Q: The target is O-acetyl-ADP-ribose deacetylase from the Klebsiella/Raoultella group, possibly a single domain of it.

Target sequence: MGRSGTAAIARRLKLLADAYKNSLQLAAANSYRSIAFPAISTGVYGYPKQAAAEIAVRTVNAFLTRYNPLERVCFVCFDAETAEIYHRLLQAQ

Starting minibinder: MSELEKIAKEFFEDENSEVIIYSEEEFTTSQGNPIYLLGGIRIDLDDGDKGIFFLMYNIEKNGDAPLSAEDFLEALKIMFEKAKELL

Structure prediction before any mutation:
Amino acid sequence: MGRSGTAAIARRLKLLADAYKNSLQLAAANSYRSIAFPAISTGVYGYPKQAAAEIAVRTVNAFLTRYNPLERVCFVCFDAETAEIYHRLLQAQ
Amino acid sequence: MSELEKIAKEFFEDENSEVIIYSEEEFTTSQGNPIYLLGGIRIDLDDGDKGIFFLMYNIEKNGDAPLSAEDFLEALKIMFEKAKELL
């Protein structure tokens, strides 16, 4: 029963979600109306770019349901594969 | 200007906005990773509303190396602190 990688993956995804949340909080605390992040084009912590994009979009959506000065969050994509991933995720909203 | 700066202006600057690139630098994170940082502010020329944006890459791995969540957050805090100095 050697599936230790599942717990490590969950921890890494939580750390990524927290990083987005903290960044959104900093932007809101400084009265910015928008923030743009670089899209992760390779694995952060080595996990696939699909999972990283899912966490980013989910975390941003959860944050934007609250009252705060932020009105818009953008993801800057440097290649077509990454852009397609974020495009698909944002269309599901 | 750098490739990253050209991309940043292409995404964020138009006839009703001004883009200010306030920082373009190399930063070694507390994890020991050298990353390239670009931070900018988009200002709406009609009402003065502000947007902030960040671009970052791991220099030694041509942007393909994973960044830890700590490195990502550390870089963003640096960009915010530098933005405060301009505002």
């Amino acid at each position: 029963m050697g599936r230790s990688g599942t717990a490590a993956i969950a921890r890494r995804l939580k750390l990524l979600a927290d990083a987005y949340k903290n960044s959104l909080q900093l932007a809101a605390a400084n009265s910015y109306r928008s923030i743009a992040f670089p899209a992760i084009s390779t694995g952060v912590y080595g996990y696939p770019k699909q999972a990283a994009a899912e966490i980013a979009v989910r975390t941003v959506n959860a944050f934007l349901t609250r009252y705060n000065p932020l009105e818009r969050v953008c993801f800057v994509c440097f290649d077509a594969e990454t852009a397609e991933i974020y495009h698909r995720l944002l269309q599901a909203q | 200007m750098s490739e990253l700066e050209k991309i940043a202006k292409e995404f964020f600057e138009d006839e009703n906005s001004e883009v200010i690139i306030y920082s373009e630098e190399e930063f070694t994170t507390s994890q020991g990773n050298p990353i390239y940082l670009l931070g900018g502010i988009r200002i709406d020329l009609d009402d003065g509303d502000k947007g902030i944006f960040f671009l970052m890459y791991n220099i030694e791995k041509n942007g393909d190396a994973p960044l830890s969540a700590e490195d990502f957050l550390e870089a963003l805090k640096i960009m915010f602190e530098k933005a405060k100095e301009l505002l």

A: All structures and binding outcomes here are computed predictions, with no affinity measurements behind them.

Q: What does the substitution I41L do in the first round?

A: The predicted effect is negative, so the starting sequence remains the working design. Binder Ile41, on the second strand, only grazes target Tyr32, and with leucine no reliable pose emerges. Isoleucine's β-branched side chain generally suits strands better, so the cost may lie in the binder's own fold.

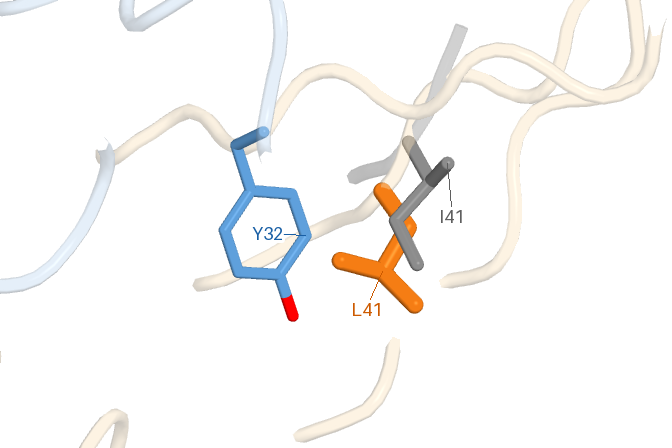
I41L beside target Tyr32, with the old side chain gray, the new one orange and target residues blue, as in all the close-ups. Here and below, any dashes link polar atoms that lie close in one sampled model; some don't hold up in repeat predictions, and the text doesn't count them.

Q: What about F80M, in the binder's second helix?

A: The modelled interface improves, and F80M enters the working design. Phe80 rests against target Leu26, while methionine reaches both Leu26 and Ser23. A flexible hydrophobic chain probably follows this target helix better than a rigid ring. Elsewhere, binder Phe11 gains contact with target Phe78.

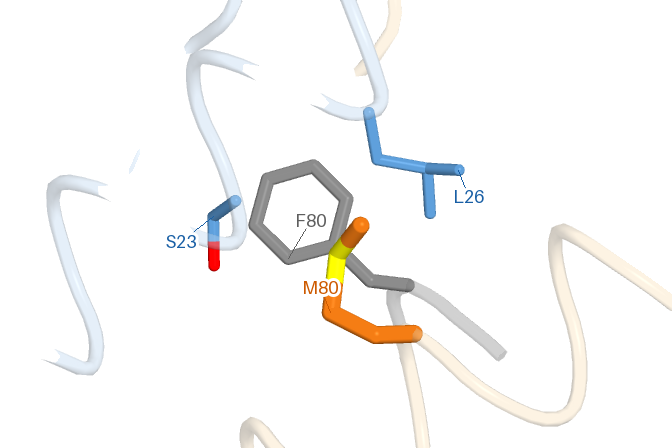
F80M with target Ser23 and Leu26, the old binder laid onto the new pose.

Q: How does F54A fare, on the third strand?

A: It is predicted to be highly damaging and is dropped. Binder Phe54 lies against target Ile35 and makes a backbone hydrogen bond with Ala36. The alanine variant has no dependable pose. Alanine could form the same backbone bond, which suggests that the strand pairing needs the ring's hydrophobic bulk as support.

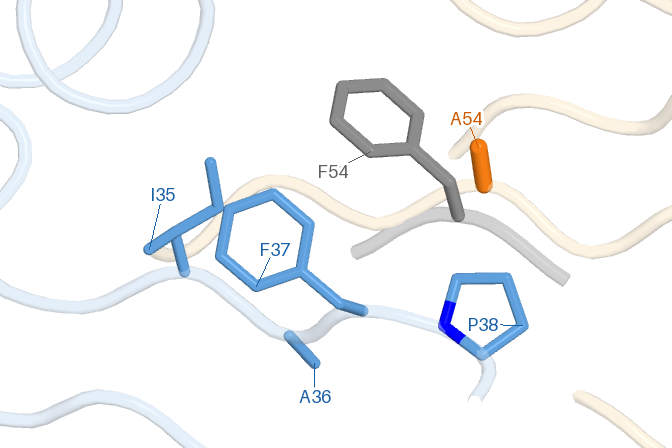
F54A with target Ile35, Ala36, Phe37 and Pro38.

Q: And G51K together with L76Q?

A: This is a much poorer predicted binder, and neither substitution stays. Binder Gly51, on the third strand, skims target Tyr32 and Ser34, while Leu76, in the second helix, sits against target Ala19 and Phe37. The variant cannot be placed with confidence. A polar glutamine may suit that nonpolar patch badly, but the lysine could also be responsible.

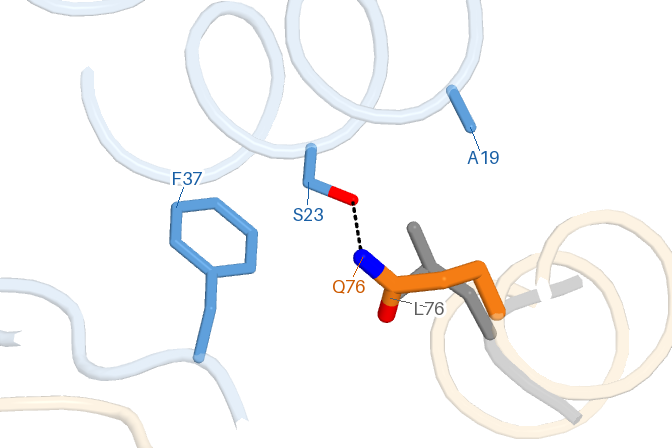
L76Q with target Ala19, Ser23 and Phe37.

Q: What happens with I52V?

A: It is predicted to be tolerated, without gain, so Ile52 stays. On the binder's third strand, valine keeps isoleucine's packing against target Tyr32 and Ile35 and its backbone hydrogen bonds with Ser34 and Ala36. Binder Glu70 also meets target Arg12. A slightly smaller hydrophobic side chain seems sufficient here.

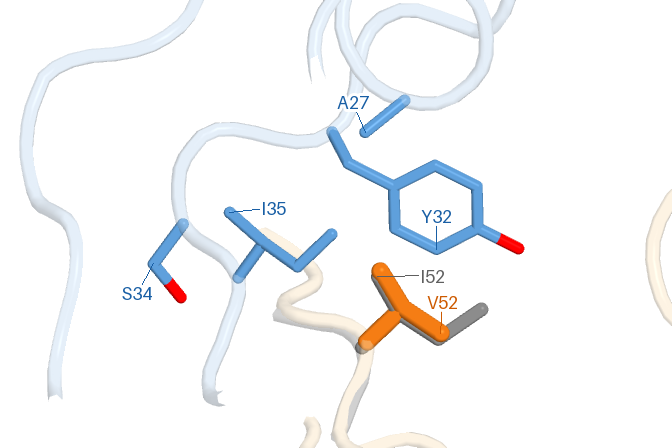
I52V with target Ala27, Tyr32, Ser34 and Ile35.

Q: What comes of pairing F11Y with G51I?

A: The predicted effect is strongly negative, and both are discarded. Binder Phe11, in the first helix, covers target Val76 and Phe78, while Gly51 hardly meets the target. No trustworthy pose remains. Burying a hydroxyl or crowding the strand could each be costly, and this round cannot separate them.

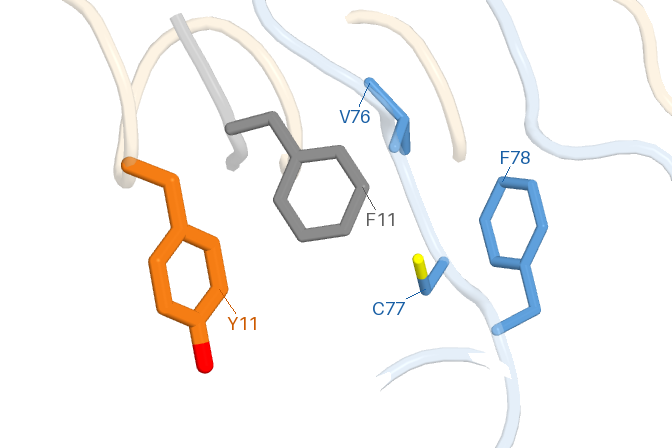
F11Y with target Val76, Cys77 and Phe78, the variant laid onto the earlier design's pose.

Q: How about F11L with L67M?

A: The predicted effect is neutral, leaving the working design unchanged. Binder Leu11 keeps target Val76 but loses Phe78. In a binder loop, Leu67 touches target Pro38 and hydrogen-bonds through the backbone with Ser41 and Thr42, whereas Met67 merely brushes Ile40, Ser41 and Thr42. The contacts don't explain why these losses cost so little.

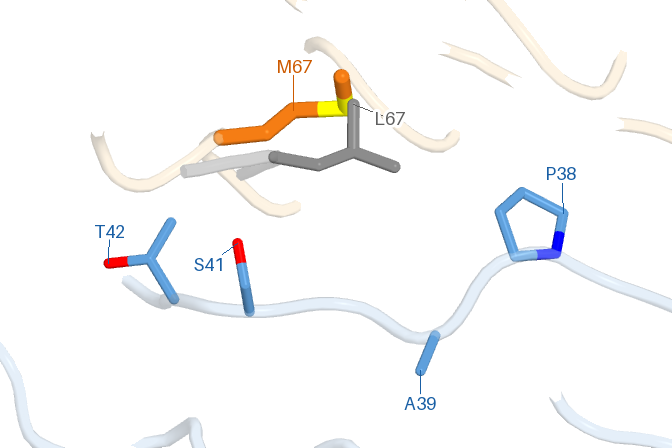
L67M with target Pro38, Ala39, Ser41 and Thr42.

Q: What does P66T do in that loop?

A: It is predicted to be advantageous and joins the working design. Threonine touches target Thr42, as proline does, but the surroundings change. Binder Phe12 gains target Val76, and binder Asp64 reaches Phe78, despite nearing the like-charged Asp79. Binder Leu67 and Ala69 give up some contacts. Removing proline's backbone constraint may let the loop settle more favorably.

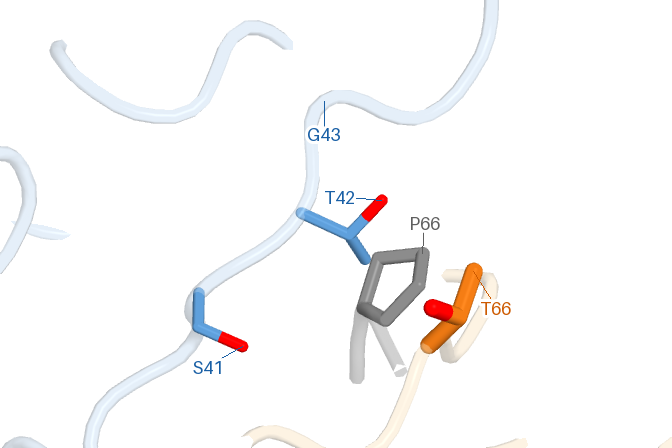
P66T with target Ser41, Thr42 and Gly43.

Q: And L73I combined with L87Q?

A: The result is a better predicted binder, and both are carried forward. In the binder's second helix, Ile73 keeps leucine's contacts with target Leu15 and Leu16 and adds Ala19. At the binder's end, Gln87 gives up leucine's hold on target Leu26, Asn30 and Tyr32. Binder Asp64 also gains target Cys77 and a hydrogen bond to Thr82. A closer fit between the helices is plausible, though neither substitution can be credited alone.

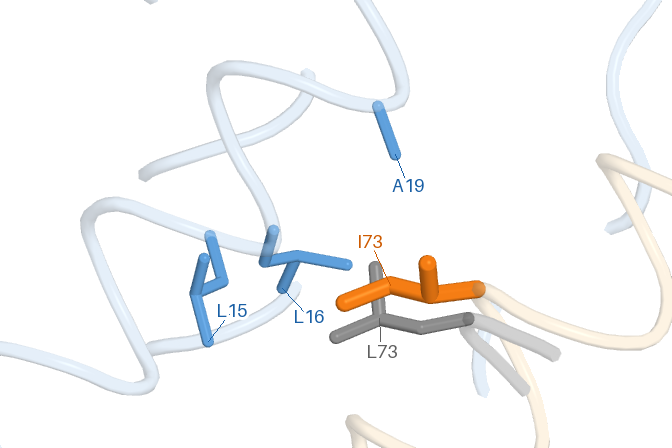
L73I with target Leu15, Leu16 and Ala19.

Q: What is the effect of F72Y, in the second helix?

A: The modelled interface is about as good as before, so Phe72 stays. Both rings nestle among target Leu16, Tyr20, Pro38 and Ile40, and the hydroxyl adds hydrogen bonds to Tyr20 and the backbone of Pro38. These may only repay the cost of taking it out of water. Binder Asp64 also loses its bonds to the backbone of target Phe78 and Asp79.

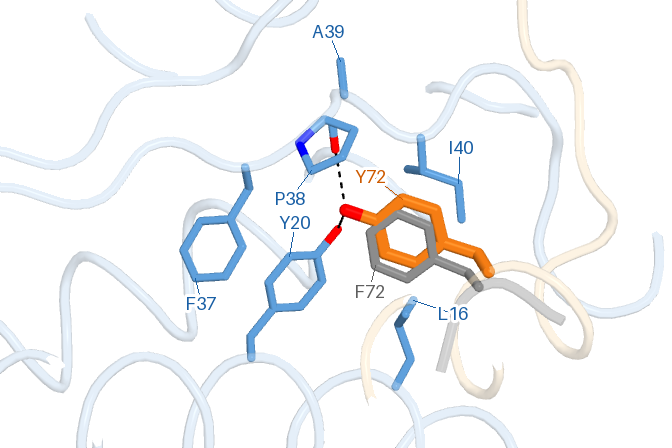
F72Y with target Leu16, Tyr20, Phe37, Pro38, Ala39 and Ile40.

Q: What about F11W?

A: It is predicted to be tolerated but brings no advantage, and is not adopted. Tryptophan covers target Val76 and Phe78 just as binder Phe11 does. Together with the leucine variant, this suggests that the patch accepts hydrophobic side chains of several sizes.

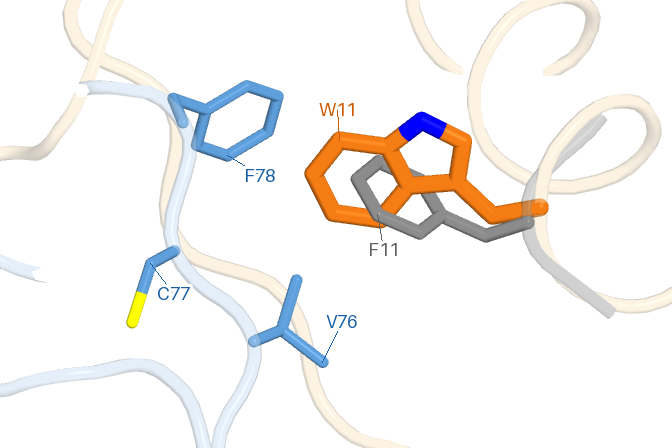
F11W with target Val76, Cys77 and Phe78.

Q: How do G51S and F72M fare together?

A: The modelled interface deteriorates, and both are set aside. Binder Ser51 gains a hydrogen bond to target Ser34, but Met72 loses the ring's contact with target Tyr20 while keeping Leu16, Pro38 and Ile40. Binder Ile7 also leaves target Phe78. Lost aromatic packing may outweigh the new bond, although the serine could contribute to the decline.

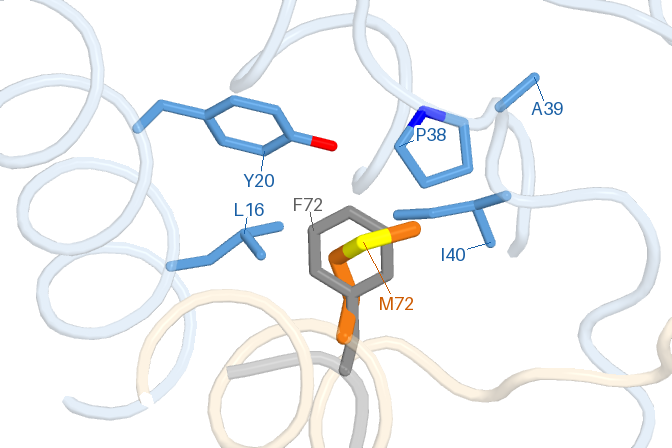
F72M with target Leu16, Tyr20, Pro38, Ala39 and Ile40.

Q: What follows from I52L with G63P?

A: The predicted effect is negative, so the working design stands. Binder Leu52 preserves isoleucine's packing and strand pairing, and loop residue 63 only grazes target Phe78 as either glycine or proline. However, binder Tyr57 loses Phe78, and Asp64 loses target Cys77 and its bond to the Phe78 backbone. Proline may restrict the loop awkwardly.

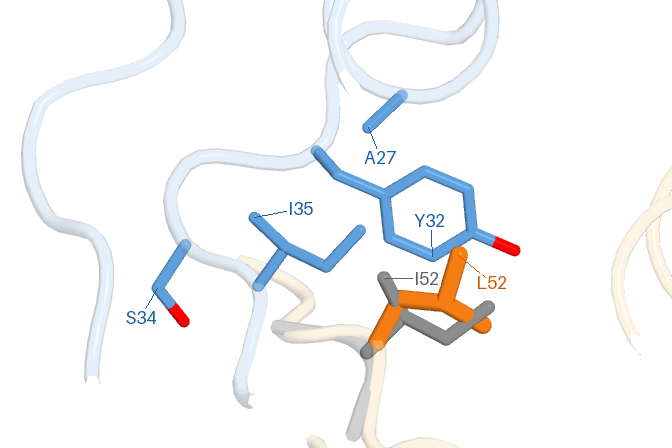
I52L with target Ala27, Tyr32, Ser34 and Ile35.

Q: And I52L with G51Q instead?

A: This pair is predicted to be tolerated, with no real change, and is not kept. Binder Leu52 again preserves its contacts, and Gln51 leans on target Ser34, which glycine scarcely reaches. Position 51 can therefore hold a side chain, at least in this pairing. The result also points to G63P as the likelier problem in the previous round.

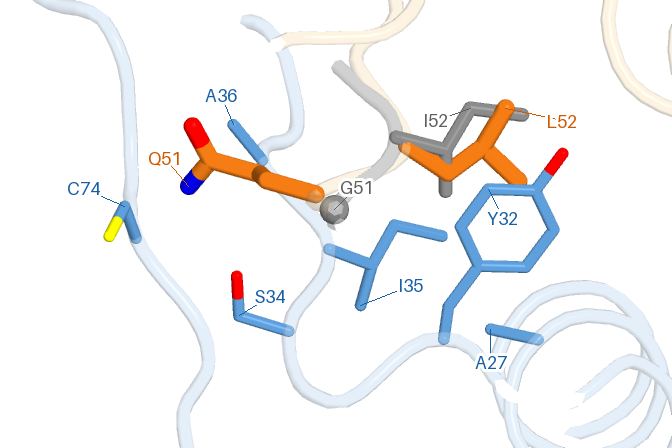
I52L and G51Q with target Ala27, Tyr32, Ser34, Ile35, Ala36 and Cys74.

Q: What does F53K do on the third strand?

A: The modelled interface deteriorates sharply, and Phe53 is retained. Lysine still touches target Ala36, as phenylalanine does, but binder Ile7, Phe11 and Phe12 lose target Phe78, Val76 and Ala36, respectively. Binder Arg42 also approaches the like-charged target Arg72. The ring probably supports the binder's first helix in a hydrophobic cluster that a charge disrupts.

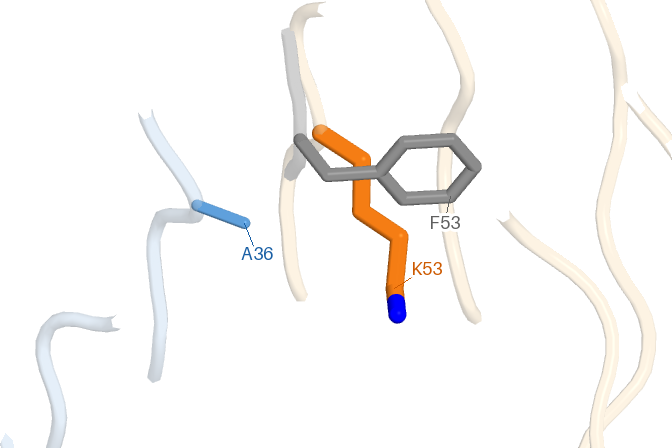
F53K with target Ala36.

Q: How about Y57D with L86Q?

A: Together they are predicted to be very damaging, and neither is kept. Binder Tyr57, on the third strand, lies against target Phe78, while Leu86, near the chain's end, just brushes target Tyr32. Neither replacement holds a steady contact, and binder Asp64 loses target Cys77 and Phe78. Exchanging an aromatic ring for a charge is the likelier cause, but it is not isolated.

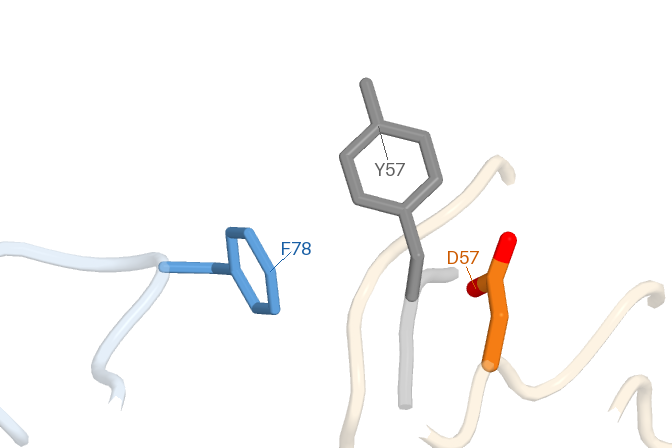
Y57D with target Phe78.

Q: What happens with F54Y and I73L?

A: The variant is a far poorer predicted binder and is rejected. Binder Tyr54 keeps target Ile35 and the backbone bond with Ala36 but loses Phe37. Binder Leu73 keeps only target Ala19, losing Leu15 and Leu16, and the pose shifts. The design improves in the earlier round despite starting from a workable Leu73, so the hydroxyl in a nonpolar site is the stronger suspect, though both may matter.

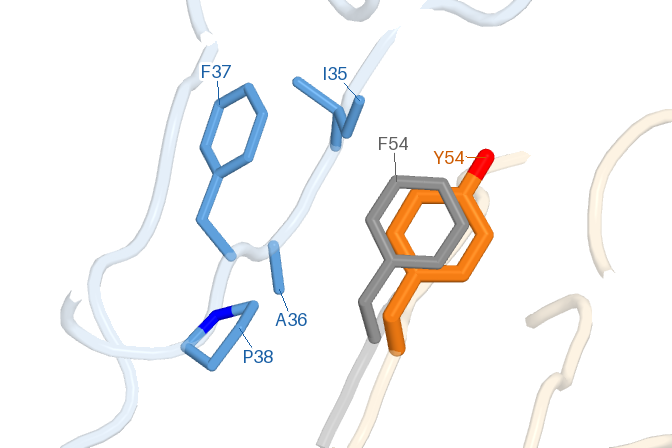
F54Y with target Ile35, Ala36, Phe37 and Pro38.

Q: Which design comes out best overall?

A: The working design carrying F80M, P66T, L73I and L87Q. It is a far better predicted binder than the start, with a confidently modelled interface.

Final sequence: MSELEKIAKEFFEDENSEVIIYSEEEFTTSQGNPIYLLGGIRIDLDDGDKGIFFLMYNIEKNGDATLSAEDFIEALKIMMEKAKELQ

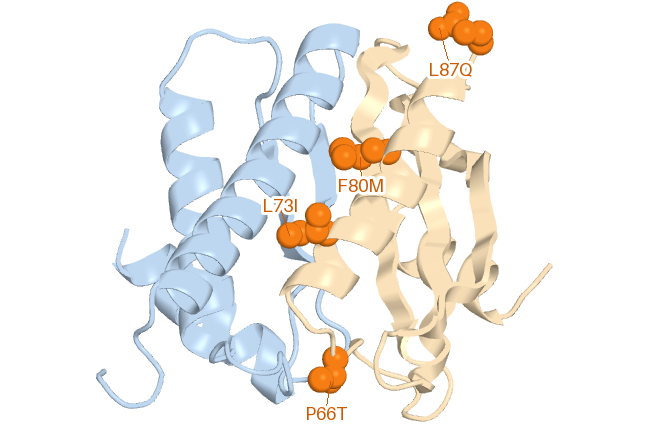
The final complex, with the target pale blue, the binder pale orange and side chains that differ from the start as orange spheres.

Q: What does this target want from a binder?

A: The predictions favor a strand that pairs with the backbone of target Arg33, Ser34 and Ala36, supported by hydrophobic side chains. Binder position 52 accepts isoleucine, valine or leucine, while 53 and 54 do best with phenylalanine among the residues tried.

On one side, target Val76 and Phe78 favor nonpolar cover from binder Ile7, Leu55, Tyr57 and a hydrophobic residue at 11. On the other, the binder's second helix does well with an aromatic ring at 72, isoleucine at 73, leucine at 76 and methionine at 80. Threonine is favored over proline at 66. Around the edges, binder Asp49 and Glu70 form salt bridges with target Arg33 and Arg12, though neither is tested by substitution.

The predictions argue against shrinking Phe54, charging position 53 or replacing Ile41 with leucine. Less certainly, since the evidence comes from paired substitutions, they discourage proline at 63, a hydroxyl at 54, and strongly polar replacements at 57 and 76. An added hydrogen bond is not enough by itself to improve predicted binding.